User: What surface of this Paenibacillus larvae lipoprotein does the minibinder cover?

Target: MLKKATAGVMIAALLVTGAACSKANDSSATSSPQSTQAAAKDNQGKVNNKAYLDARLAEEKVNTLFHEKKVDNKPVLNPAYGDKQRAVDFLGKYYDTALANQIVDHYLTDQKQGEAIVVKTDKFFQPSIIENKKEDIKFDDKSNADEVTFTTKDNLTYVMKKKGDTFIVMNVEKK

Starting binder: SIREIIKRILRRMIQILSRLIQNAIDMIYILLQEAKRRGPNPEIDRAIEVLDEDEDLFTRMKVINEVQLDELQ

Here is the predicted structure of the unmutated complex.
Amino acid sequence: MLKKATAGVMIAALLVTGAACSKANDSSATSSPQSTQAAAKDNQGKVNNKAYLDARLAEEKVNTLFHEKKVDNKPVLNPAYGDKQRAVDFLGKYYDTALANQIVDHYLTDQKQGEAIVVKTDKFFQPSIIENKKEDIKFDDKSNADEVTFTTKDNLTYVMKKKGDTFIVMNVEKK
Amino acid sequence: SIREIIKRILRRMIQILSRLIQNAIDMIYILLQEAKRRGPNPEIDRAIEVLDEDEDLFTRMKVINEVQLDELQ
Repeated sequence: MLKKATAGVMIAALLVTGAACSKANDSSATSSPQSTQAAAKDNQGKVNNKAYLDARLAEEKVNTLFHEKKVDNKPVLNPAYGDKQRAVDFLGKYYDTALANQIVDHYLTDQKQGEAIVVKTDKFFQPSIIENKKEDIKFDDKSNADEVTFTTKDNLTYVMKKKGDTFIVMNVEKK
Repeated sequence: SIREIIKRILRRMIQILSRLIQNAIDMIYILLQEAKRRGPNPEIDRAIEVLDEDEDLFTRMKVINEVQLDELQ
């Protein structure tokens, strides 16, 4: 019952903002039945947008783990996720396993404050994709339904690979 | 412009509400993990699975709203 109340509050707050934007979302309801090439291009556009959103989601999860909690004014790994292995497993939902390990290894220290692991404050992703609007993103023409490659205005190239219904971040390289 | 001021206020409100919701989710995780330490309980395991889905959905909705706000004129 507590979870329904929590979910209800989140949905109500987001619906107020989403309701203001819902007319913009209806623009996709009109599709041309006569153009298979236009439909395929529109579908790739939606796939590309999904990959961009999933990349932003992935970095939000990194921020949740490493940039939001303090104990006695020291930054710590979010206690909800507990330890190194749980942090790696959690990020593995959004990042390739090798990349998830690199991110966690960047942040964790050997120090504890109480039972909480002290973390470094320097962001692993600098510049951050969260600061890049979709219009700033250049999608690679070779992108397809299963793999999307895009480059930010900061010249960071993301490779996103579909896993189930979502894209995960396979690689981020500066070019 | 008045429009840019309103968008900035809405963005700030989304950030504040999102932080409050995330803190509540994190506290619920800590309580469920403490309850799980007291012994096996399938209802606690199911509650954690539901919370994982809710936390993921919450973050997705946050990102979608932020991007949509950026796209408003």

Expert: Binder helix 2 lies along a charged target helix bearing R56, L57, E60 and K61, while helix 1 reaches target loop residues K69 and N78 to A80. All structures and binding effects here are computed, with no experimental test.

User: What about substituting binder D54->H, E55->K and F58->M? E55 forms a salt bridge with target K61; the others graze the target's first helix.

Expert: This variant is predicted to destabilize the complex greatly. K55 hydrogen-bonds to target Y81 instead, and the binder shifts. Putting lysine near target K61 may contribute.

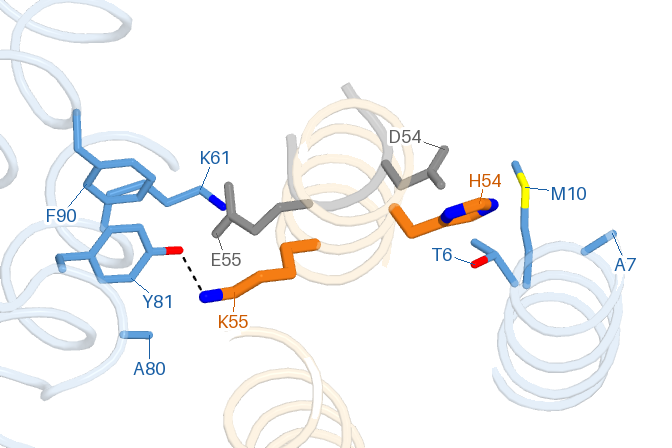
E55->K and D54->H near target K61, Y81 and M10, with old side chains gray, new ones orange and target residues blue. Dashes in these pictures mark polar contacts in a single prediction; the text follows the consensus of the predictions, so the two can differ.

User: And D26->P, E55->K and D56->W? D26 bonds with target K69 and N78, E55 with K61, and D56 with Y94.

Expert: Severe destabilization is predicted, with no reliable binding arrangement. Three interacting carboxylates disappear, and proline may disrupt helix 1.

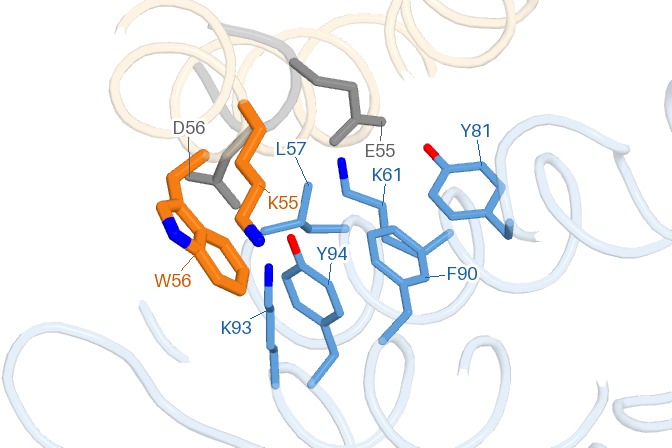
D56->W and E55->K overlaid on the parent's pose, near target K61 and Y94.

User: Q22->T, T59->D and Q68->E? Q22 touches target T64, T59 nestles against L57, E60 and K61, and Q68 lacks lasting contacts.

Expert: They are predicted to destabilize the complex sharply. D59 pairs with target K61 but leaves L57 and E60, and T22 loses T64. The new salt bridge may not repay the lost packing.

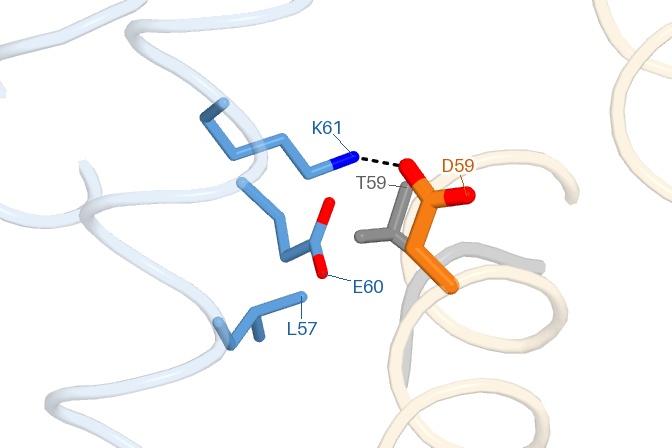
T59->D beside target L57, E60 and K61.

User: I64->V, where isoleucine brushes target L53?

Expert: Predicted stability is essentially unchanged, so the parent stays. Valine brushes it too, suggesting the missing methyl matters little.

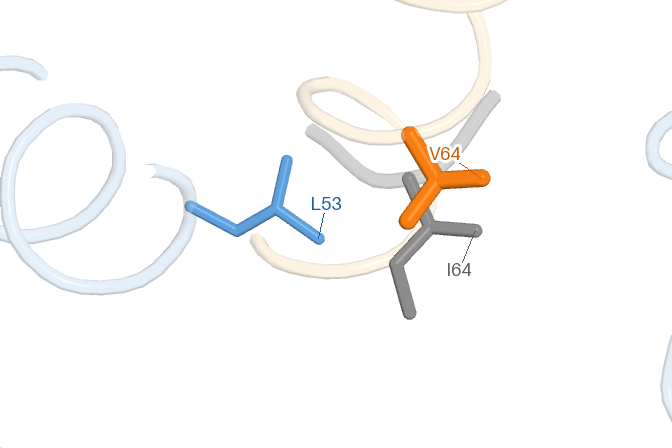
I64->V beside target L53.

User: R60->N? The arginine pairs with target D54 and rests on L57, near positive K50.

Expert: The complex is predicted to be destabilized. Asparagine still touches target L57, but is short and neutral. Losing the salt bridge probably outweighs relieving repulsion from K50.

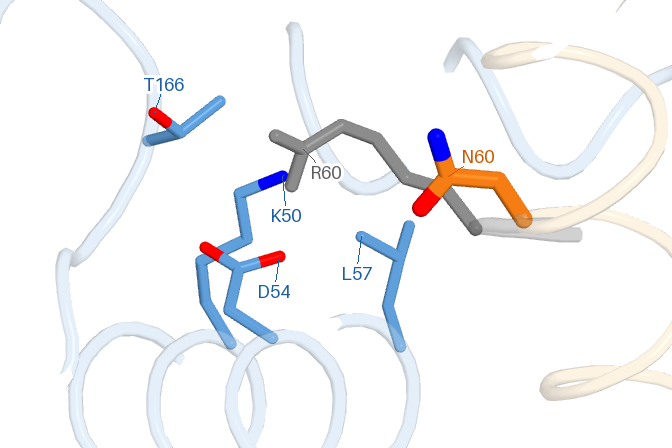
R60->N among target K50, D54 and L57.

User: D52->E, L57->M and N65->T? D52 skims target K93, N65 skims L14, T17 and G18, and binder L57 has no regular partner.

Expert: Together they are predicted to stabilize the complex, and become the parent. The binder moves, E52 still skims target K93, and neither M57 nor T65 holds a contact, leaving the gain unexplained.

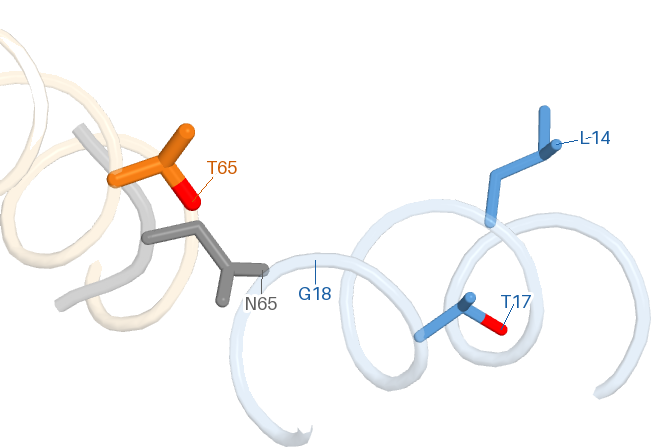
N65->T near target L14, T17 and G18.

User: D26->Y, T59->V and E66->D? D26 bonds with target K69 and N78, T59 hydrogen-bonds to K61, and E66 pairs with R56.

Expert: The prediction is a destabilized complex. Y26 lies against target T64, A80 and Y81, but those polar bonds all vanish, and nonpolar contact apparently cannot compensate.

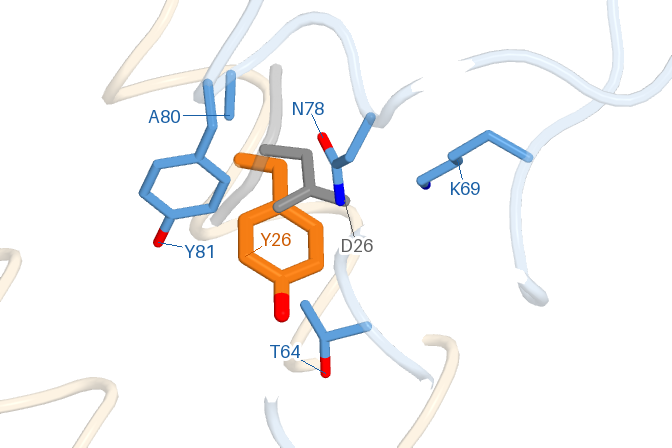
D26->Y near target K69, N78 and Y81.

User: I9->R, at a position without persistent target contact?

Expert: It is predicted to stabilize the complex and is carried forward. R9 has no partner either, so the effect is presumably indirect. Helix 1 resettles, bringing Y29 onto target P79 and L32 onto A80 and R86, while losing hydrogen bonds to K69 and N78.

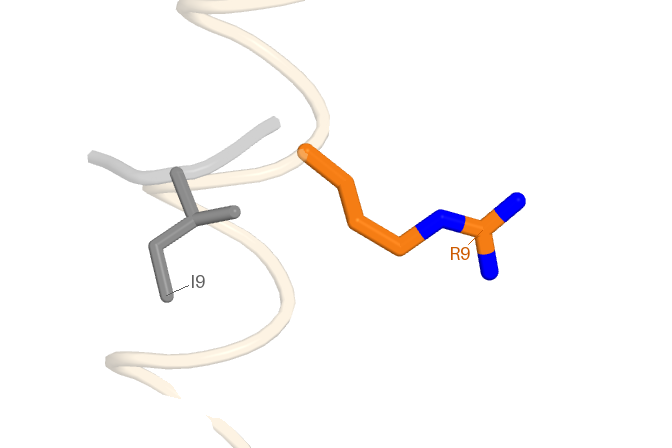
I9->R, with the old binder overlaid on the new pose and no target residue nearby.

User: Q22->N, R37->H and E66->M? Q22 grazes target E68, R37 is unengaged, and E66 pairs with target R56.

Expert: These are predicted to destabilize the complex. Methionine cannot form that salt bridge, and the new Y29 and L32 packing disappears; either loss could matter.

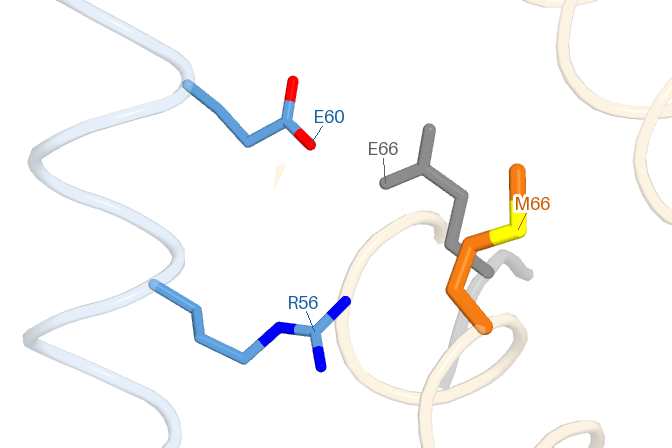
E66->M beside target R56 and E60.

User: M61->K? In this parent the methionine has no firm target contact.

Expert: Destabilization is predicted. Lysine finds no partner, and binder Y29 and L32 again lose packing. Perhaps charge is unwelcome near the target's hydrophobic first helix.

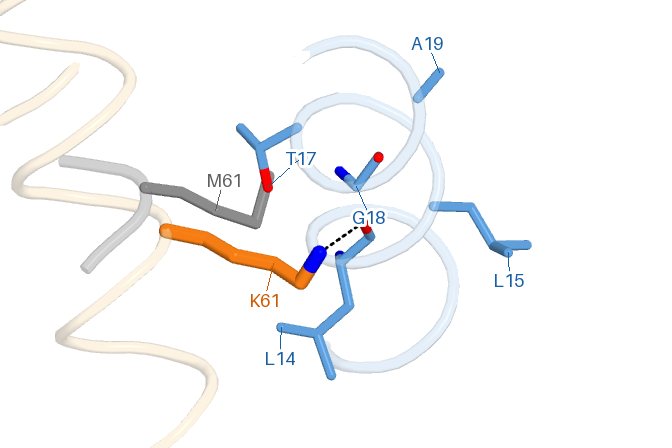
M61->K near target L14, L15 and G18.

User: V67->A, where valine sits against target L53 and R56?

Expert: Stability is predicted to stay about level, and the parent stands. Alanine only grazes target L53, but binder R60 gains a hydrogen bond to target T166, possibly offsetting the loss.

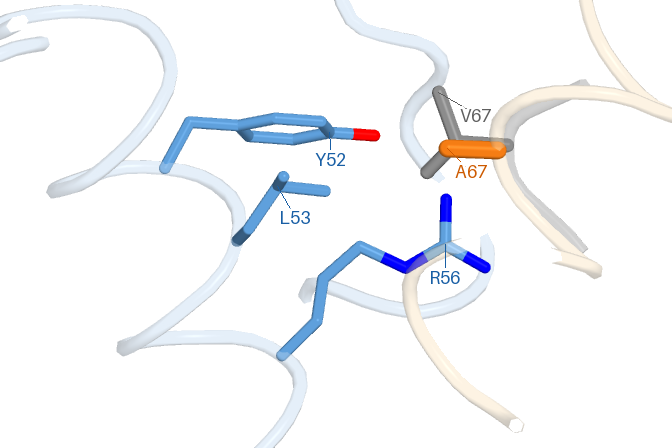
V67->A beside target L53 and R56.

User: I30->R, D54->N and I64->V? Only I64 touches the target, lightly, at L53.

Expert: The combination is predicted to destabilize the complex heavily. R30 reaches target P79 and A80, while binder Y29 and L32 lose packing there. Since I64->V was neutral earlier, the other substitutions are likelier causes.

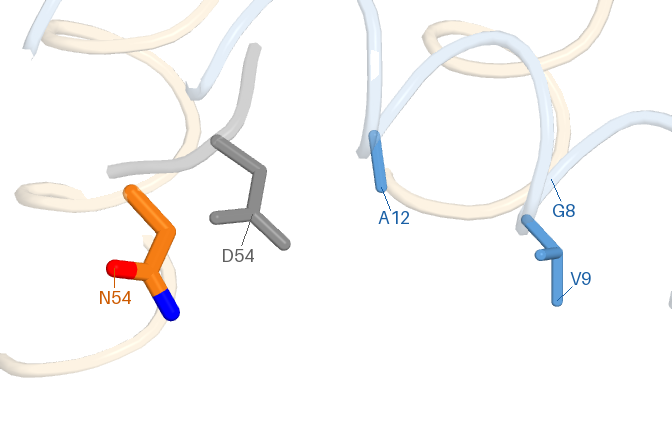
D54->N near target G8, V9 and A12.

User: E34->V, R38->V and E52->L? Only E52 is engaged, now hydrogen-bonding to target Y81.

Expert: This set is predicted to destabilize the complex. Leucine cannot make that bond, and binder K62 loses its salt bridge to target E60. Valines also suit helices poorly, which may add to the cost.

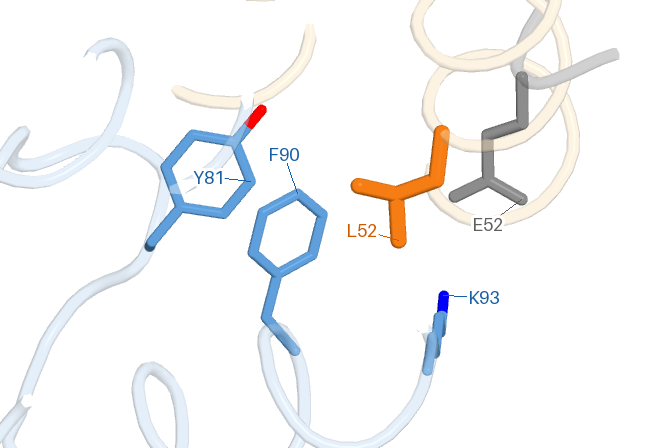
E52->L near target Y81, F90 and K93.

User: M27->I, L32->F and E34->R? L32 leans on target A80 and R86; the others make no sustained contact.

Expert: A destabilized complex is expected. None of the new side chains holds the target, and the binder shifts. Phenylalanine may be too bulky for leucine's place.

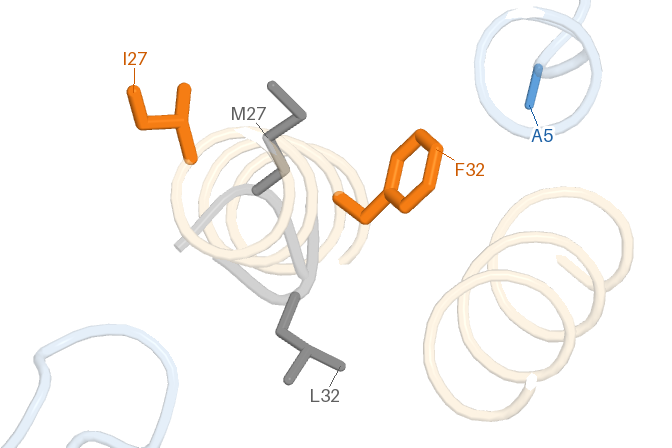
L32->F and M27->I, with the old binder overlaid on the new pose and target A5 drawn.

User: D26->R, M57->I and V67->D? D26 pairs with target K69, M57 is unengaged, and V67 contacts target L53 and R56.

Expert: They are predicted to destabilize the complex drastically, and no dependable arrangement emerges. Arginine could repel target K69, while aspartate puts charge beside nonpolar L53.

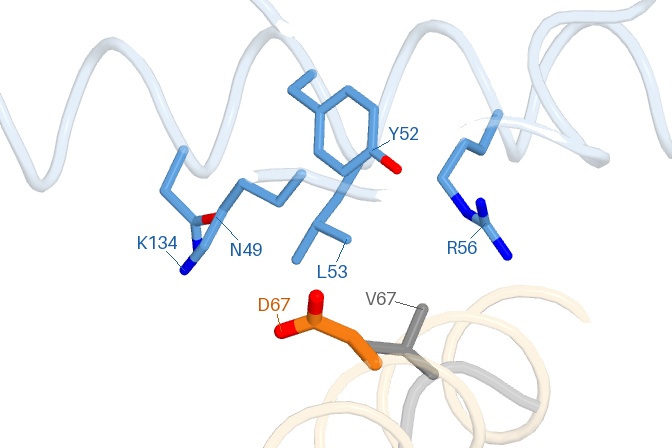
V67->D near target L53 and R56.

User: D70->L? The aspartate pairs with target R56 and touches K133.

Expert: A large destabilization is predicted. Leucine hardly reaches either, and binder Y29 and L32 lose packing as the binder moves. Here a salt bridge seems to be surrendered with little in return.

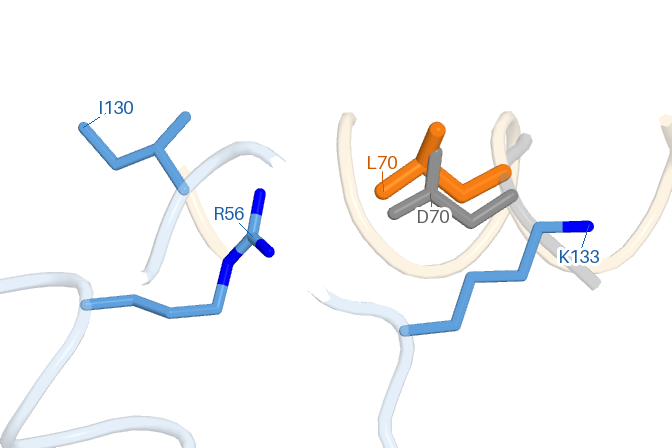
D70->L near target R56 and K133.

User: E52->D, D54->Y and I64->V? E52 bonds to target Y81, binder D54 has no stable partner, and I64 brushes target L53.

Expert: The complex is predicted to be strongly destabilized. D52 trades target Y81 for a salt bridge with K93, and Y54 holds nothing. Binder Y29 and L32 lose packing again, though the responsible substitution is unclear.

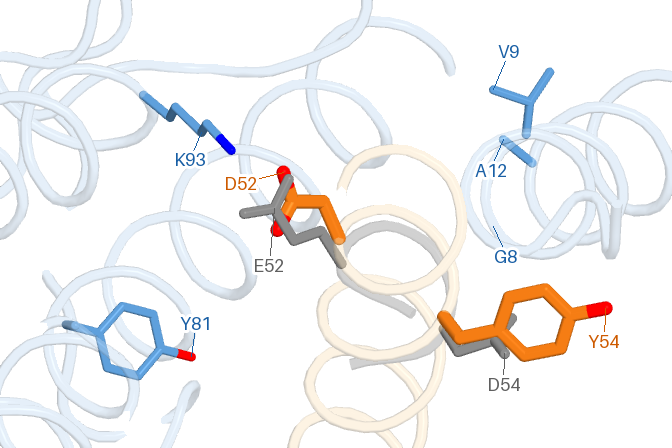
E52->D and D54->Y near target Y81, K93 and V9.

User: I25->L, V67->A and D70->L? I25 grazes target T64, N78 and A80, V67 contacts L53 and R56, and D70 meets R56 and K133.

Expert: This variant is predicted to stabilize the complex and becomes the parent. L25 settles onto target N78, A80 and Y81, and L70 onto E131, N132 and K133. Alone, V67->A was neutral and D70->L very unfavorable, so the gain appears to depend on context. L25 and the smaller A67 may permit a position in which L70 can pack.

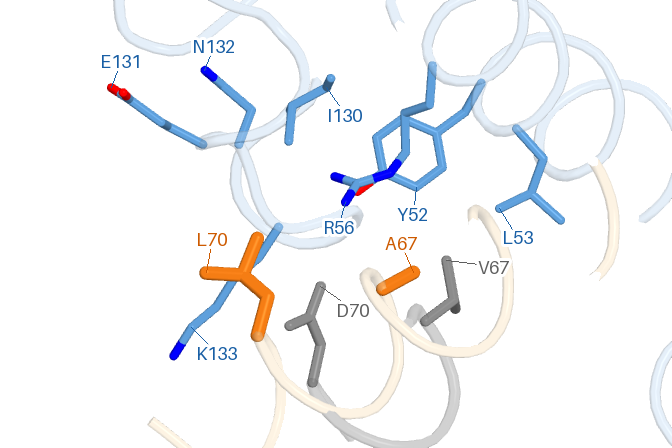
D70->L and V67->A near target R56, E131, N132 and K133.

User: Which design is best overall?

Expert: That last variant, predicted to stabilize the complex far more than the starting binder. It carries I9->R, I25->L, D52->E, L57->M, N65->T, V67->A and D70->L.

Final binder: SIREIIKRRLRRMIQILSRLIQNALDMIYILLQEAKRRGPNPEIDRAIEVLEEDEDMFTRMKVITEAQLLELQ

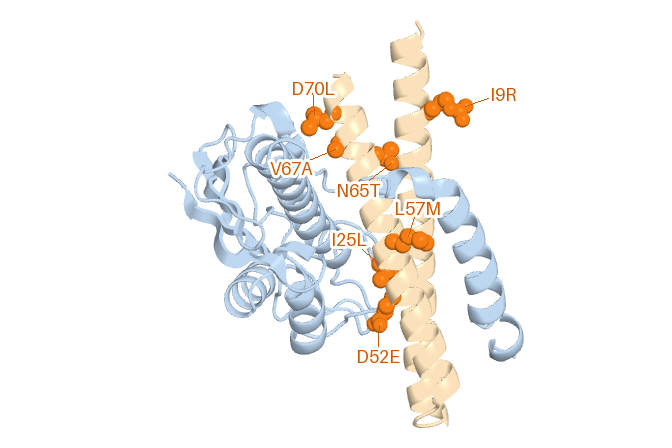
The final complex, with the target pale blue, the binder pale orange and changed side chains as orange spheres.

User: What does this target want from a binder?

Expert: The predictions favor complementary charges around close packing. On helix 2, binder R60 pairs with target D54, K62 with target E60, and acidic E55 and D56 with target K61. Compact binder T59 and V63 cover target L57, and binder E52 hydrogen-bonds to target Y81. On helix 1, acidic D26 meets target K69, while hydrophobic L25, I28, Y29 and L32 cover the loop around target A80. Several of these preferences rest only on contacts or combined substitutions.

The predictions disfavor asparagine at binder position 60, lysine at 61 and, less certainly, charge reversal at 26 or 55. Leucine at 70 is favored only alongside L25 and A67, so a substitution needs judging in the design that carries it.